Designing an antibody Fv against a DUF2835 domain-containing protein

An arginine, long and positively charged, sits in a short helix of this target, with a second arginine one turn away and a lysine next door. The target is a DUF2835 domain-containing protein from Gammaproteobacteria. All structures and outcomes here come from modelling, and experiments might tell a different story.

Target sequence: MRDYILDLFITPEELLRYYSGEVVTVVARSRSGVTVRFAARHLRKHVTSSGIRGTFRLTTDDQNRFIALDSL

Starting design: VH: QVQLQQPGAELVRPGASVKLSCKASGYTFTKYFMNWFKQRPDQGLEWIGRIHPENGNTHYNQKFKDKAILTVDRSSSTAYMQLSSLTSEDSAVYYCTRDEDDEDDNYWLDYWGQGTSVTVSS VL: DVVMTQTPLSLPVSLGDQASISCRSSQTPSDKYPKIPAHWYLQKPGQSPKLLIYKTSNRASGVPDRFSGSGSGTDFTLKISRVEAEDLGVYFCSQTNILLSTFGGGTKLEIK

Co-folded model of the target and the binder:
């Protein structure tokens, strides 16, 4: 299991790009400097009227497959 | 087996607030979004917003951001919508409905409450 | 925002007729989203909406096989092979994404 700490700031307008088909994968840089990728559907639980704003823990397996995205 | 129970009717005065309930049973309440819709007579369905019961996160239609507040009580598996500053334009049937998904980023509304008819009467 | 446009607004039929209801989405599929499904709901008089078809063509539990759904690109169709009295009501199509749930304006299926 690997954890990555992500600071995400995604406006409601930017979230519409996933809806429009422009973006299907979240690409973010962790606090440790690692670039991580996961499917945008994992954001849905965290979406508010202000978009996505906060610090998150991405958990992956040893093959870097998605396990969880948790708000910190 | 999955049920969303809503009170049948609410009669309220203009300017008041009302808190509508949606009691869920037959499934794990915290695993599914709950959505709310407004339907005025002979009109379509307007999406008000949704709440995830696990974390309480809400997402509102901009039209309703100053009208509706969505909450949950996890211990009673009940979702609530409070409507404030009621006017005759708020007279409608209000539905709660469960949001389902799959691994391919598909989402749909698989179970609906019976609706609460809110009448705002002077 | 996605707009779902239903036609016709009213569909008068005789019992036993075929019925066909169309829905067009303003959202265009892309290489990243090659399929964007639509869902269909029936609201019978005096009742709440009920799921009829999900993911374009899958019948919900208990839905008779005279109901079928299909879609290509942004165009979706609901067909009823032989209309029965219990099928009368308003039919809605919808799409839901990570942000929004969007419904069409509805098609009223009614007796001539």
């Amino acid at each position: 299991m690997r954890d990555y700490i992500l600071d995400l700031f995604i406006t409601p307008e930017e979230l519409l790009r996933y809806y429009s088909g422009e973006v299907v994968t979240v690409v973010a840089r962790s606090r440790s400097g690692v670039t991580v990728r996961f499917a945008a559907r994992h954001l849905r639980k965290h979406v508010t009227s202000s978009g996505i704003r906060g610090t998150f823990r991405l958990t992956t397996d040893d093959q870097n497959r998605f396990i969880a995205l948790d708000s910190l | 087996q999955v049920q969303l129970q809503q009170p049948g009717a609410e009669l309220v005065r203009p300017g008041a607030s009302v808190k509508l309930s949606c009691k869920a049973s037959g499934y794990t309440f915290t695993k599914y979004f709950m959505n709310w819709f407004k339907q005025r007579p002979d009109q379509g369905l307007e999406w008000i917003g949704r709440i995830h019961p696990e974390n309480g996160n809400t997402h509102y239609n901009q039209k309703f951001k100053d009208k509706a507040i969505l909450t949950v009580d996890r211990s009673s598996s009940t979702a609530y919508m409070q409507l404030s500053s009621l006017t005759s334009e708020d007279s409608a049937v209000y539905y709660c409905t469960r949001d389902e998904d799959d691994e391919d980023d598909n989402y749909w509304l698989d179970y609906w409450g019976q609706g609460t008819s809110v009448t705002v009467s002077s | 925002d996605v707009v779902m446009t239903q036609t016709p607004l009213s569909l008068p039929v005789s019992l036993g007729d075929q019925a066909s209801i169309s829905c067009r989405s303003s959202q265009t599929p892309s290489d990243k989203y090659p399929k964007i499904p639509a869902h269909w709901y029936l609201q019978k008089p005096g009742q709440s909406p009920k799921l009829l078809i999900y993911k374009t063509s899958n019948r919900a539990s208990g839905v008779p096989d005279r109901f079928s759904g299909s879609g290509s690109g942004t165009d979706f169709t609901l067909k009823i092979s032989r209309v029965e009295a219990e099928d009368l009501g308003v039919y809605f199509c919808s799409q839901t994404n990570i942000l929004l749930s969007t419904f069409g304006g509805g098609t009223k299926l009614e007796i001539k």

That arginine is Arg44, and its neighbours are Arg41 and Lys45. Binder residues are marked VH or VL and numbered sequentially along each chain; unmarked residues belong to the target. Each round alters the baseline, the best design so far. The starting design has no reliably predicted binding position.

1. What happens with VH Phe33Tyr in CDR-H1 and VL Ile98Asp in CDR-L3? The pair scores below the baseline and is dropped. One change adds a hydroxyl, and the other trades a hydrophobic side chain for a charge. Neither design docks convincingly, so contacts cannot explain the loss.

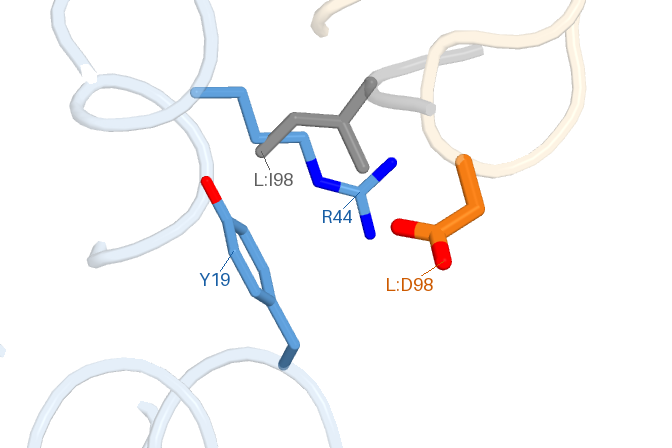
VL Ile98Asp near Tyr19 and Arg44, with the old binder laid onto the new pose, the old side chain gray, the new one orange and target residues blue. In every panel, a dashed line is a polar contact in that particular model; the text follows the consensus of the predictions, so the two can differ.

2. How does VL Tyr33Gln in CDR-L1 fare? It scores about level with the baseline, which stays. A flexible amide replaces an aromatic ring, but the binder's placement remains too uncertain to reveal what either touches.

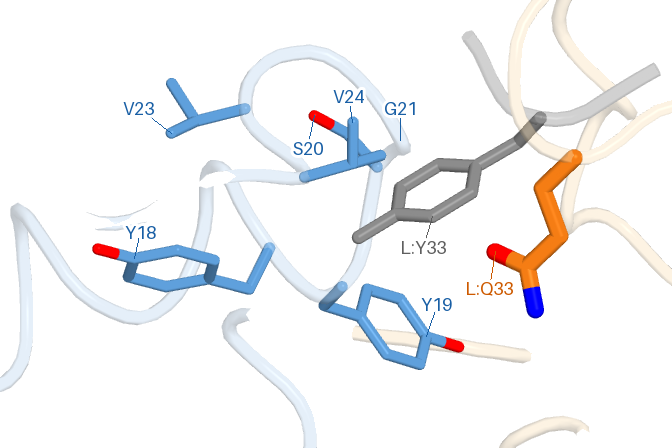
VL Tyr33Gln with Tyr18, Tyr19, Ser20, Gly21, Val23 and Val24.

3. What does VH Glu103Asp do in CDR-H3? It makes no appreciable predicted difference and is set aside. The side chain keeps its negative charge and shortens by one carbon, and the complex is still unsettled.

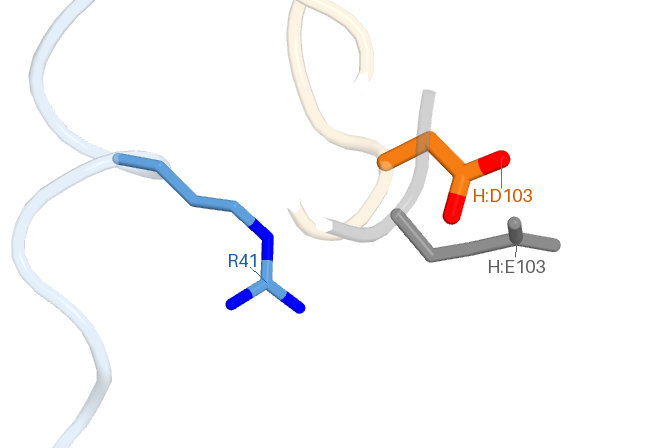
VH Glu103Asp beside Arg41.

4. What comes of combining VH Phe33Val in CDR-H1 with VH Tyr107Phe in CDR-H3? The combination underperforms in silico and is discarded. It removes a ring at one position and a hydroxyl at the other. Without a dependable pose, the cause stays open.

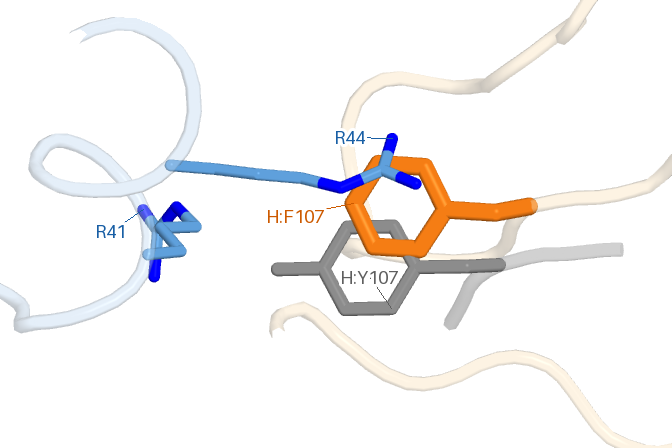
VH Tyr107Phe with Arg41 and Arg44.

5. How does VH Asp105Asn in CDR-H3 compare? It is a predicted gain and becomes the baseline. The binder now adopts a well-defined position, in which VH Asn105 lies against Tyr18 and hydrogen-bonds to the backbone of Arg41. Unlike aspartate, asparagine is neutral and can donate hydrogen bonds, which probably suits a spot so close to the target's main chain.

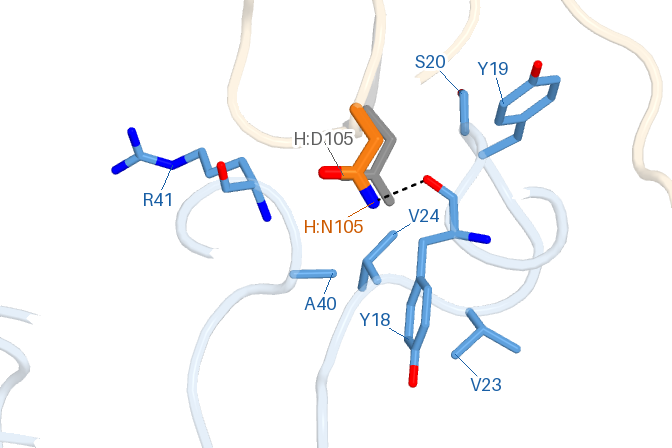
VH Asp105Asn among Tyr18, Val23, Val24 and Arg41, with the old binder laid onto the new pose.

6. What follows from VH Asn55His in CDR-H2? The result is a poorer predicted binder, so the asparagine stays. VH Asn55 hydrogen-bonds to the backbone of Lys45, whereas with histidine the whole placement becomes uncertain. The bulkier ring may be unable to reproduce that bond's geometry.

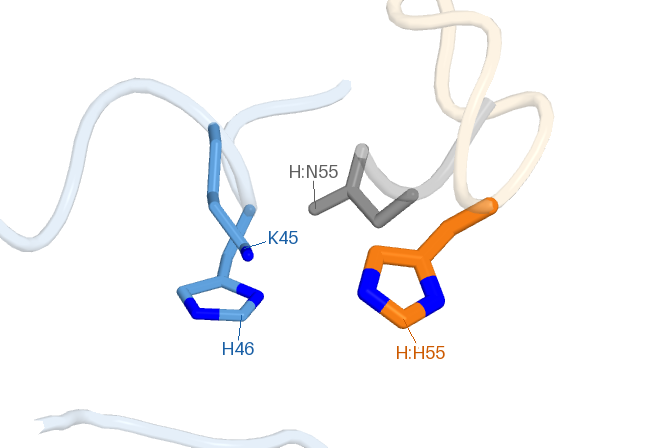
VH Asn55His near Lys45 and His46.

7. Does VL Thr96Val in CDR-L3 matter? The prediction is essentially unchanged, and the threonine is retained. These similarly sized side chains both just graze Arg44, so the hydroxyl seems to contribute little. Elsewhere, VH Glu103 loses its packing and salt bridge with Arg41, at no evident net cost.

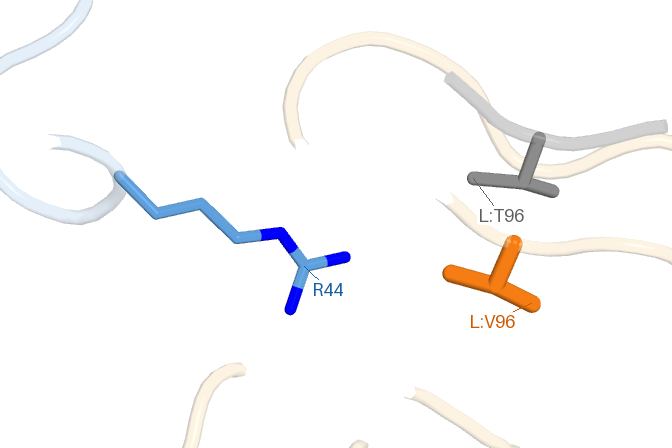
VL Thr96Val beside Arg44.

8. What about VL Tyr33Ile in CDR-L1 together with VL Leu99Ile in CDR-L3? They score below the baseline, and neither is kept. VL Tyr33 hydrogen-bonds to Glu13 and rests on Leu16, while its replacement meets Glu22 with no polar group to offer. VL Leu99 presses against Pro12 and Leu16, but isoleucine there only brushes Leu16 and Val47. VL Ile98 also leaves Leu15. The missing bond, the looser packing or both could be responsible.

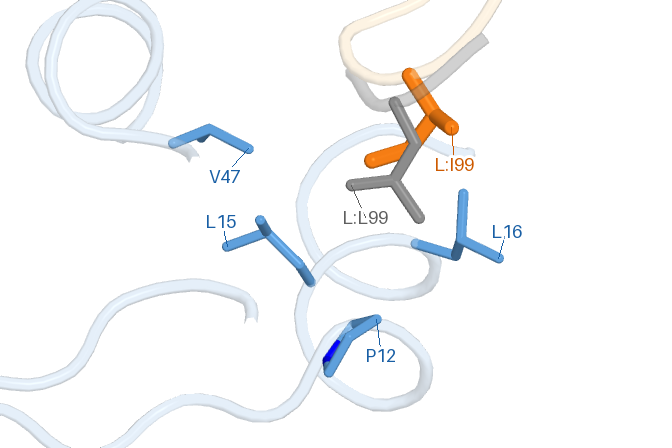
VL Leu99Ile with Pro12, Leu15, Leu16 and Val47.

9. How does the design respond to VH Asp99Ile in CDR-H3? This change is expected to hurt, and the baseline stands. VH Asp99 forms a salt bridge with Arg44, which isoleucine cannot do, and the variant has no trustworthy pose. That charge pair likely helps anchor the binder.

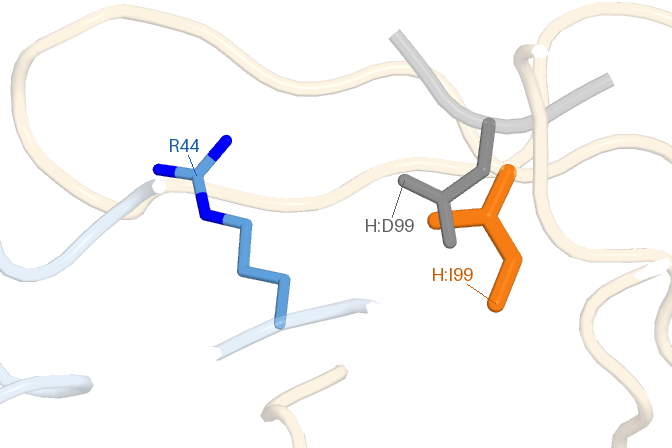
VH Asp99Ile beside Arg44.

10. What happens when VH Glu103Asp in CDR-H3 is paired with VL Ile98Phe in CDR-L3? The pair outperforms the baseline in silico, and both carry forward. VH Asp103 keeps the salt bridge to Arg41 and shifts its packing from that residue to Ala39. VL Ile98 touches Leu15, Arg44 and Val47; phenylalanine gives up Leu15, adds Tyr18, Tyr19 and Leu43, and hydrogen-bonds to Arg44 through its own backbone. VH Arg50 now meets Arg44, VH Asp101 and VH Tyr107 meet Arg41, and VL Leu99 leaves Pro12. The ring plausibly fills a hydrophobic hollow between the helices. Still, the credit cannot be divided, since round 3 tests VH Glu103Asp only in an unsettled complex.

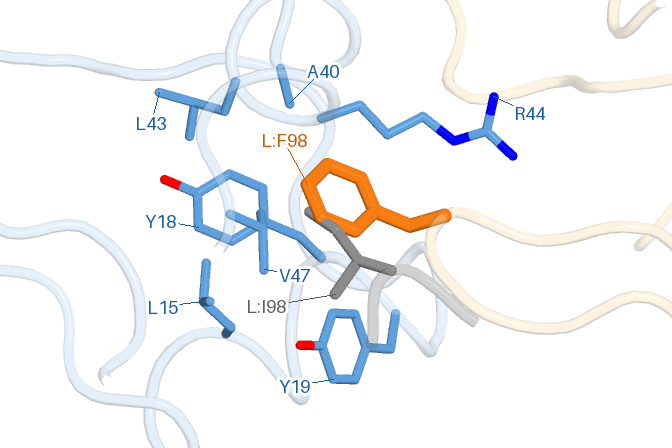
VL Ile98Phe among Leu15, Tyr18, Tyr19, Leu43, Arg44 and Val47.

11. Where does VL Asn97Met in CDR-L3 lead? It scores above the baseline and takes its place. Methionine preserves this position's backbone hydrogen bond to Arg44 but lacks the asparagine's packing on Tyr19 in this model. VH Asn105 also loses a hydrogen bond to the backbone of Tyr18. These contacts do not account for the gain.

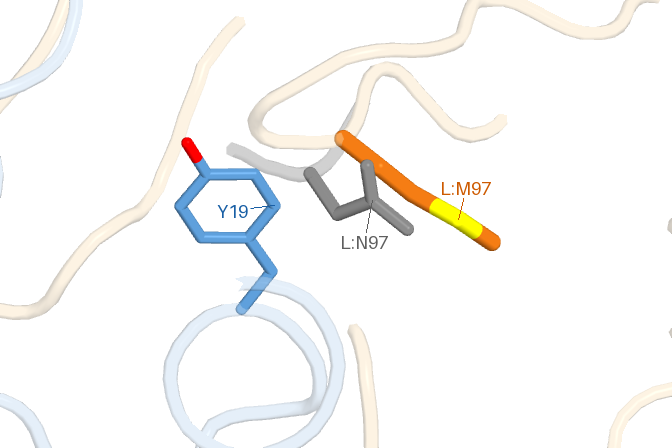
VL Asn97Met near Tyr19.

12. What is the effect of VH Asn57Tyr in CDR-H2? It brings a large predicted loss and is rejected. VH Asn57 hydrogen-bonds to the backbone of Lys45. Tyrosine instead lies against Val47 and Thr48, and VL Phe98 loses touch with Tyr19. As in round 6, a small amide appears to suit this stretch of backbone better than a ring.

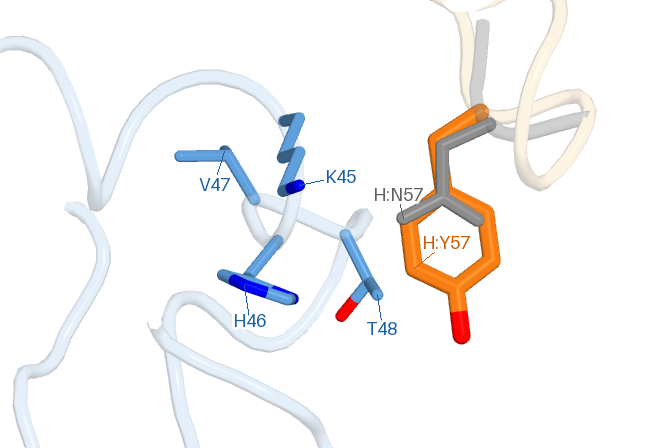
VH Asn57Tyr with Lys45, His46, Val47 and Thr48.

13. How do VH Tyr32His in CDR-H1 and VL Leu100Thr in CDR-L3 perform together? They make a poorer predicted binder and are left behind. Neither position touches the target consistently, before or after. Yet VH Asn105 loses its packing on Val24, and VL Met97 its backbone bond to Arg44. The effect may be indirect, with one or both original residues supporting the loops.

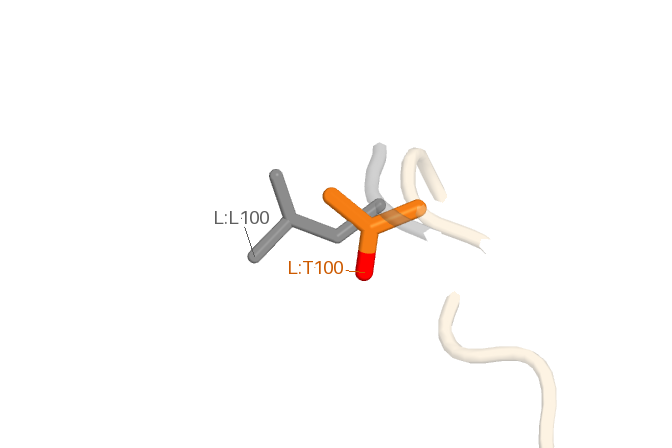
VL Leu100Thr, with no target residue close enough to be drawn.

14. What results from VH His52Phe in CDR-H2 plus VH Asp99Glu in CDR-H3? The design scores far below the baseline, which remains. Beforehand, VH His52 rests on Lys45 and VH Asp99 pairs with Arg44; afterwards, the binder has no reliable placement. Glutamate keeps the charge but may reach too far, although this round cannot separate the two changes.

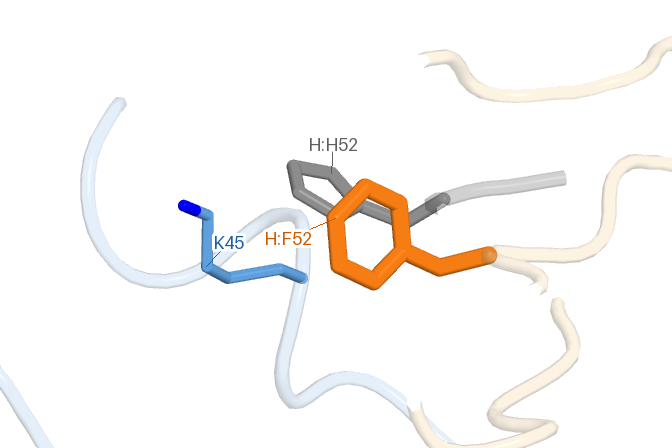
VH His52Phe beside Lys45.

15. What do VH Arg50Asn and VH His52Phe do together in CDR-H2? They are expected to help, and both are adopted. VH Arg50 holds a positive charge against Arg44, whereas neutral asparagine only skims it, presumably easing repulsion. VH Phe52 lies on Lys45 as histidine did. VH Asn57 and VH His59 gain hydrogen bonds to the backbone of Val47, and VH His59 also packs against that residue. VH Glu54 stops packing on Lys45 and moves clear of the like-charged Asp70, while VL Pro34 leaves Glu22. Neither change is isolated, but phenylalanine is evidently tolerated here, which casts suspicion on VH Asp99Glu in round 14.

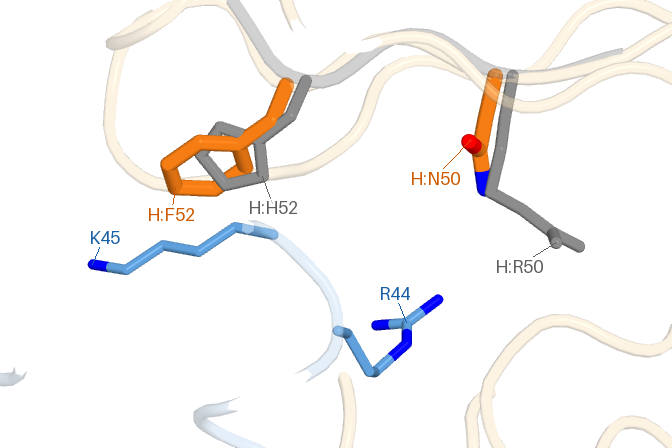
VH Arg50Asn and VH His52Phe with Arg44 and Lys45.

The design from round 15 is the best overall, a far better predicted binder than the start, with a confidently modelled interface. It carries VH Arg50Asn, His52Phe, Glu103Asp and Asp105Asn, along with VL Asn97Met and Ile98Phe.

Final design: VH: QVQLQQPGAELVRPGASVKLSCKASGYTFTKYFMNWFKQRPDQGLEWIGNIFPENGNTHYNQKFKDKAILTVDRSSSTAYMQLSSLTSEDSAVYYCTRDEDDDDNNYWLDYWGQGTSVTVSS VL: DVVMTQTPLSLPVSLGDQASISCRSSQTPSDKYPKIPAHWYLQKPGQSPKLLIYKTSNRASGVPDRFSGSGSGTDFTLKISRVEAEDLGVYFCSQTMFLLSTFGGGTKLEIK

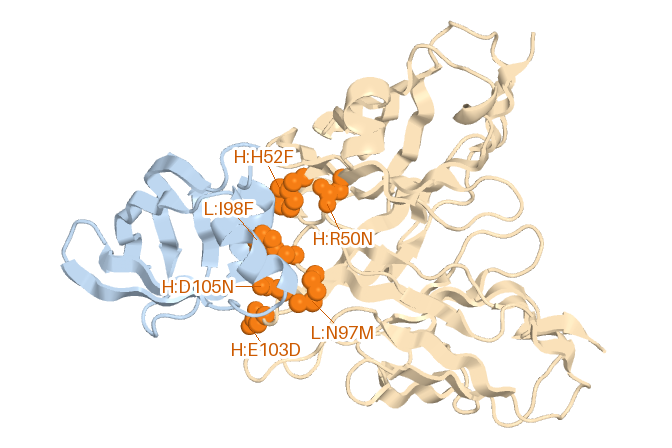
The whole final complex, with the target pale blue, the binder pale orange and side chains that differ from the start shown as orange spheres.

What does this target want from a binder? Around its basic helix, the predictions favor acidic side chains: VH Asp99 for Arg44, VH Asp103 for Arg41, VH Asp101 for both, and VH Glu54 for Lys45. Aromatic rings at VH 33, 52 and 107 lie along Arg44 and Lys45. Where the target offers backbone, the models prefer small neutral amides, with VH Asn105 bonding to Tyr18, Val23 and Arg41, VH Asn55 to Lys45, and VH Asn57 to Lys45 and Val47.

For the patch formed by Tyr18, Tyr19, Leu43 and Val47, the predictions favor hydrophobic side chains in CDR-L3, centred on VL Phe98. In the final model, VL Met97, Leu99 and Leu100 all rest on Tyr19, while VL Lys32 and Tyr33 supply a salt bridge and a hydrogen bond to Glu22.

The predictions argue against rings at VH 55 or 57, an acid at VH 105, and replacing VH Asp99. More tentatively, since the evidence comes from paired changes, they discourage a positive charge at VH 50 beside Arg44, and the assumption that residues out of contact can be changed freely.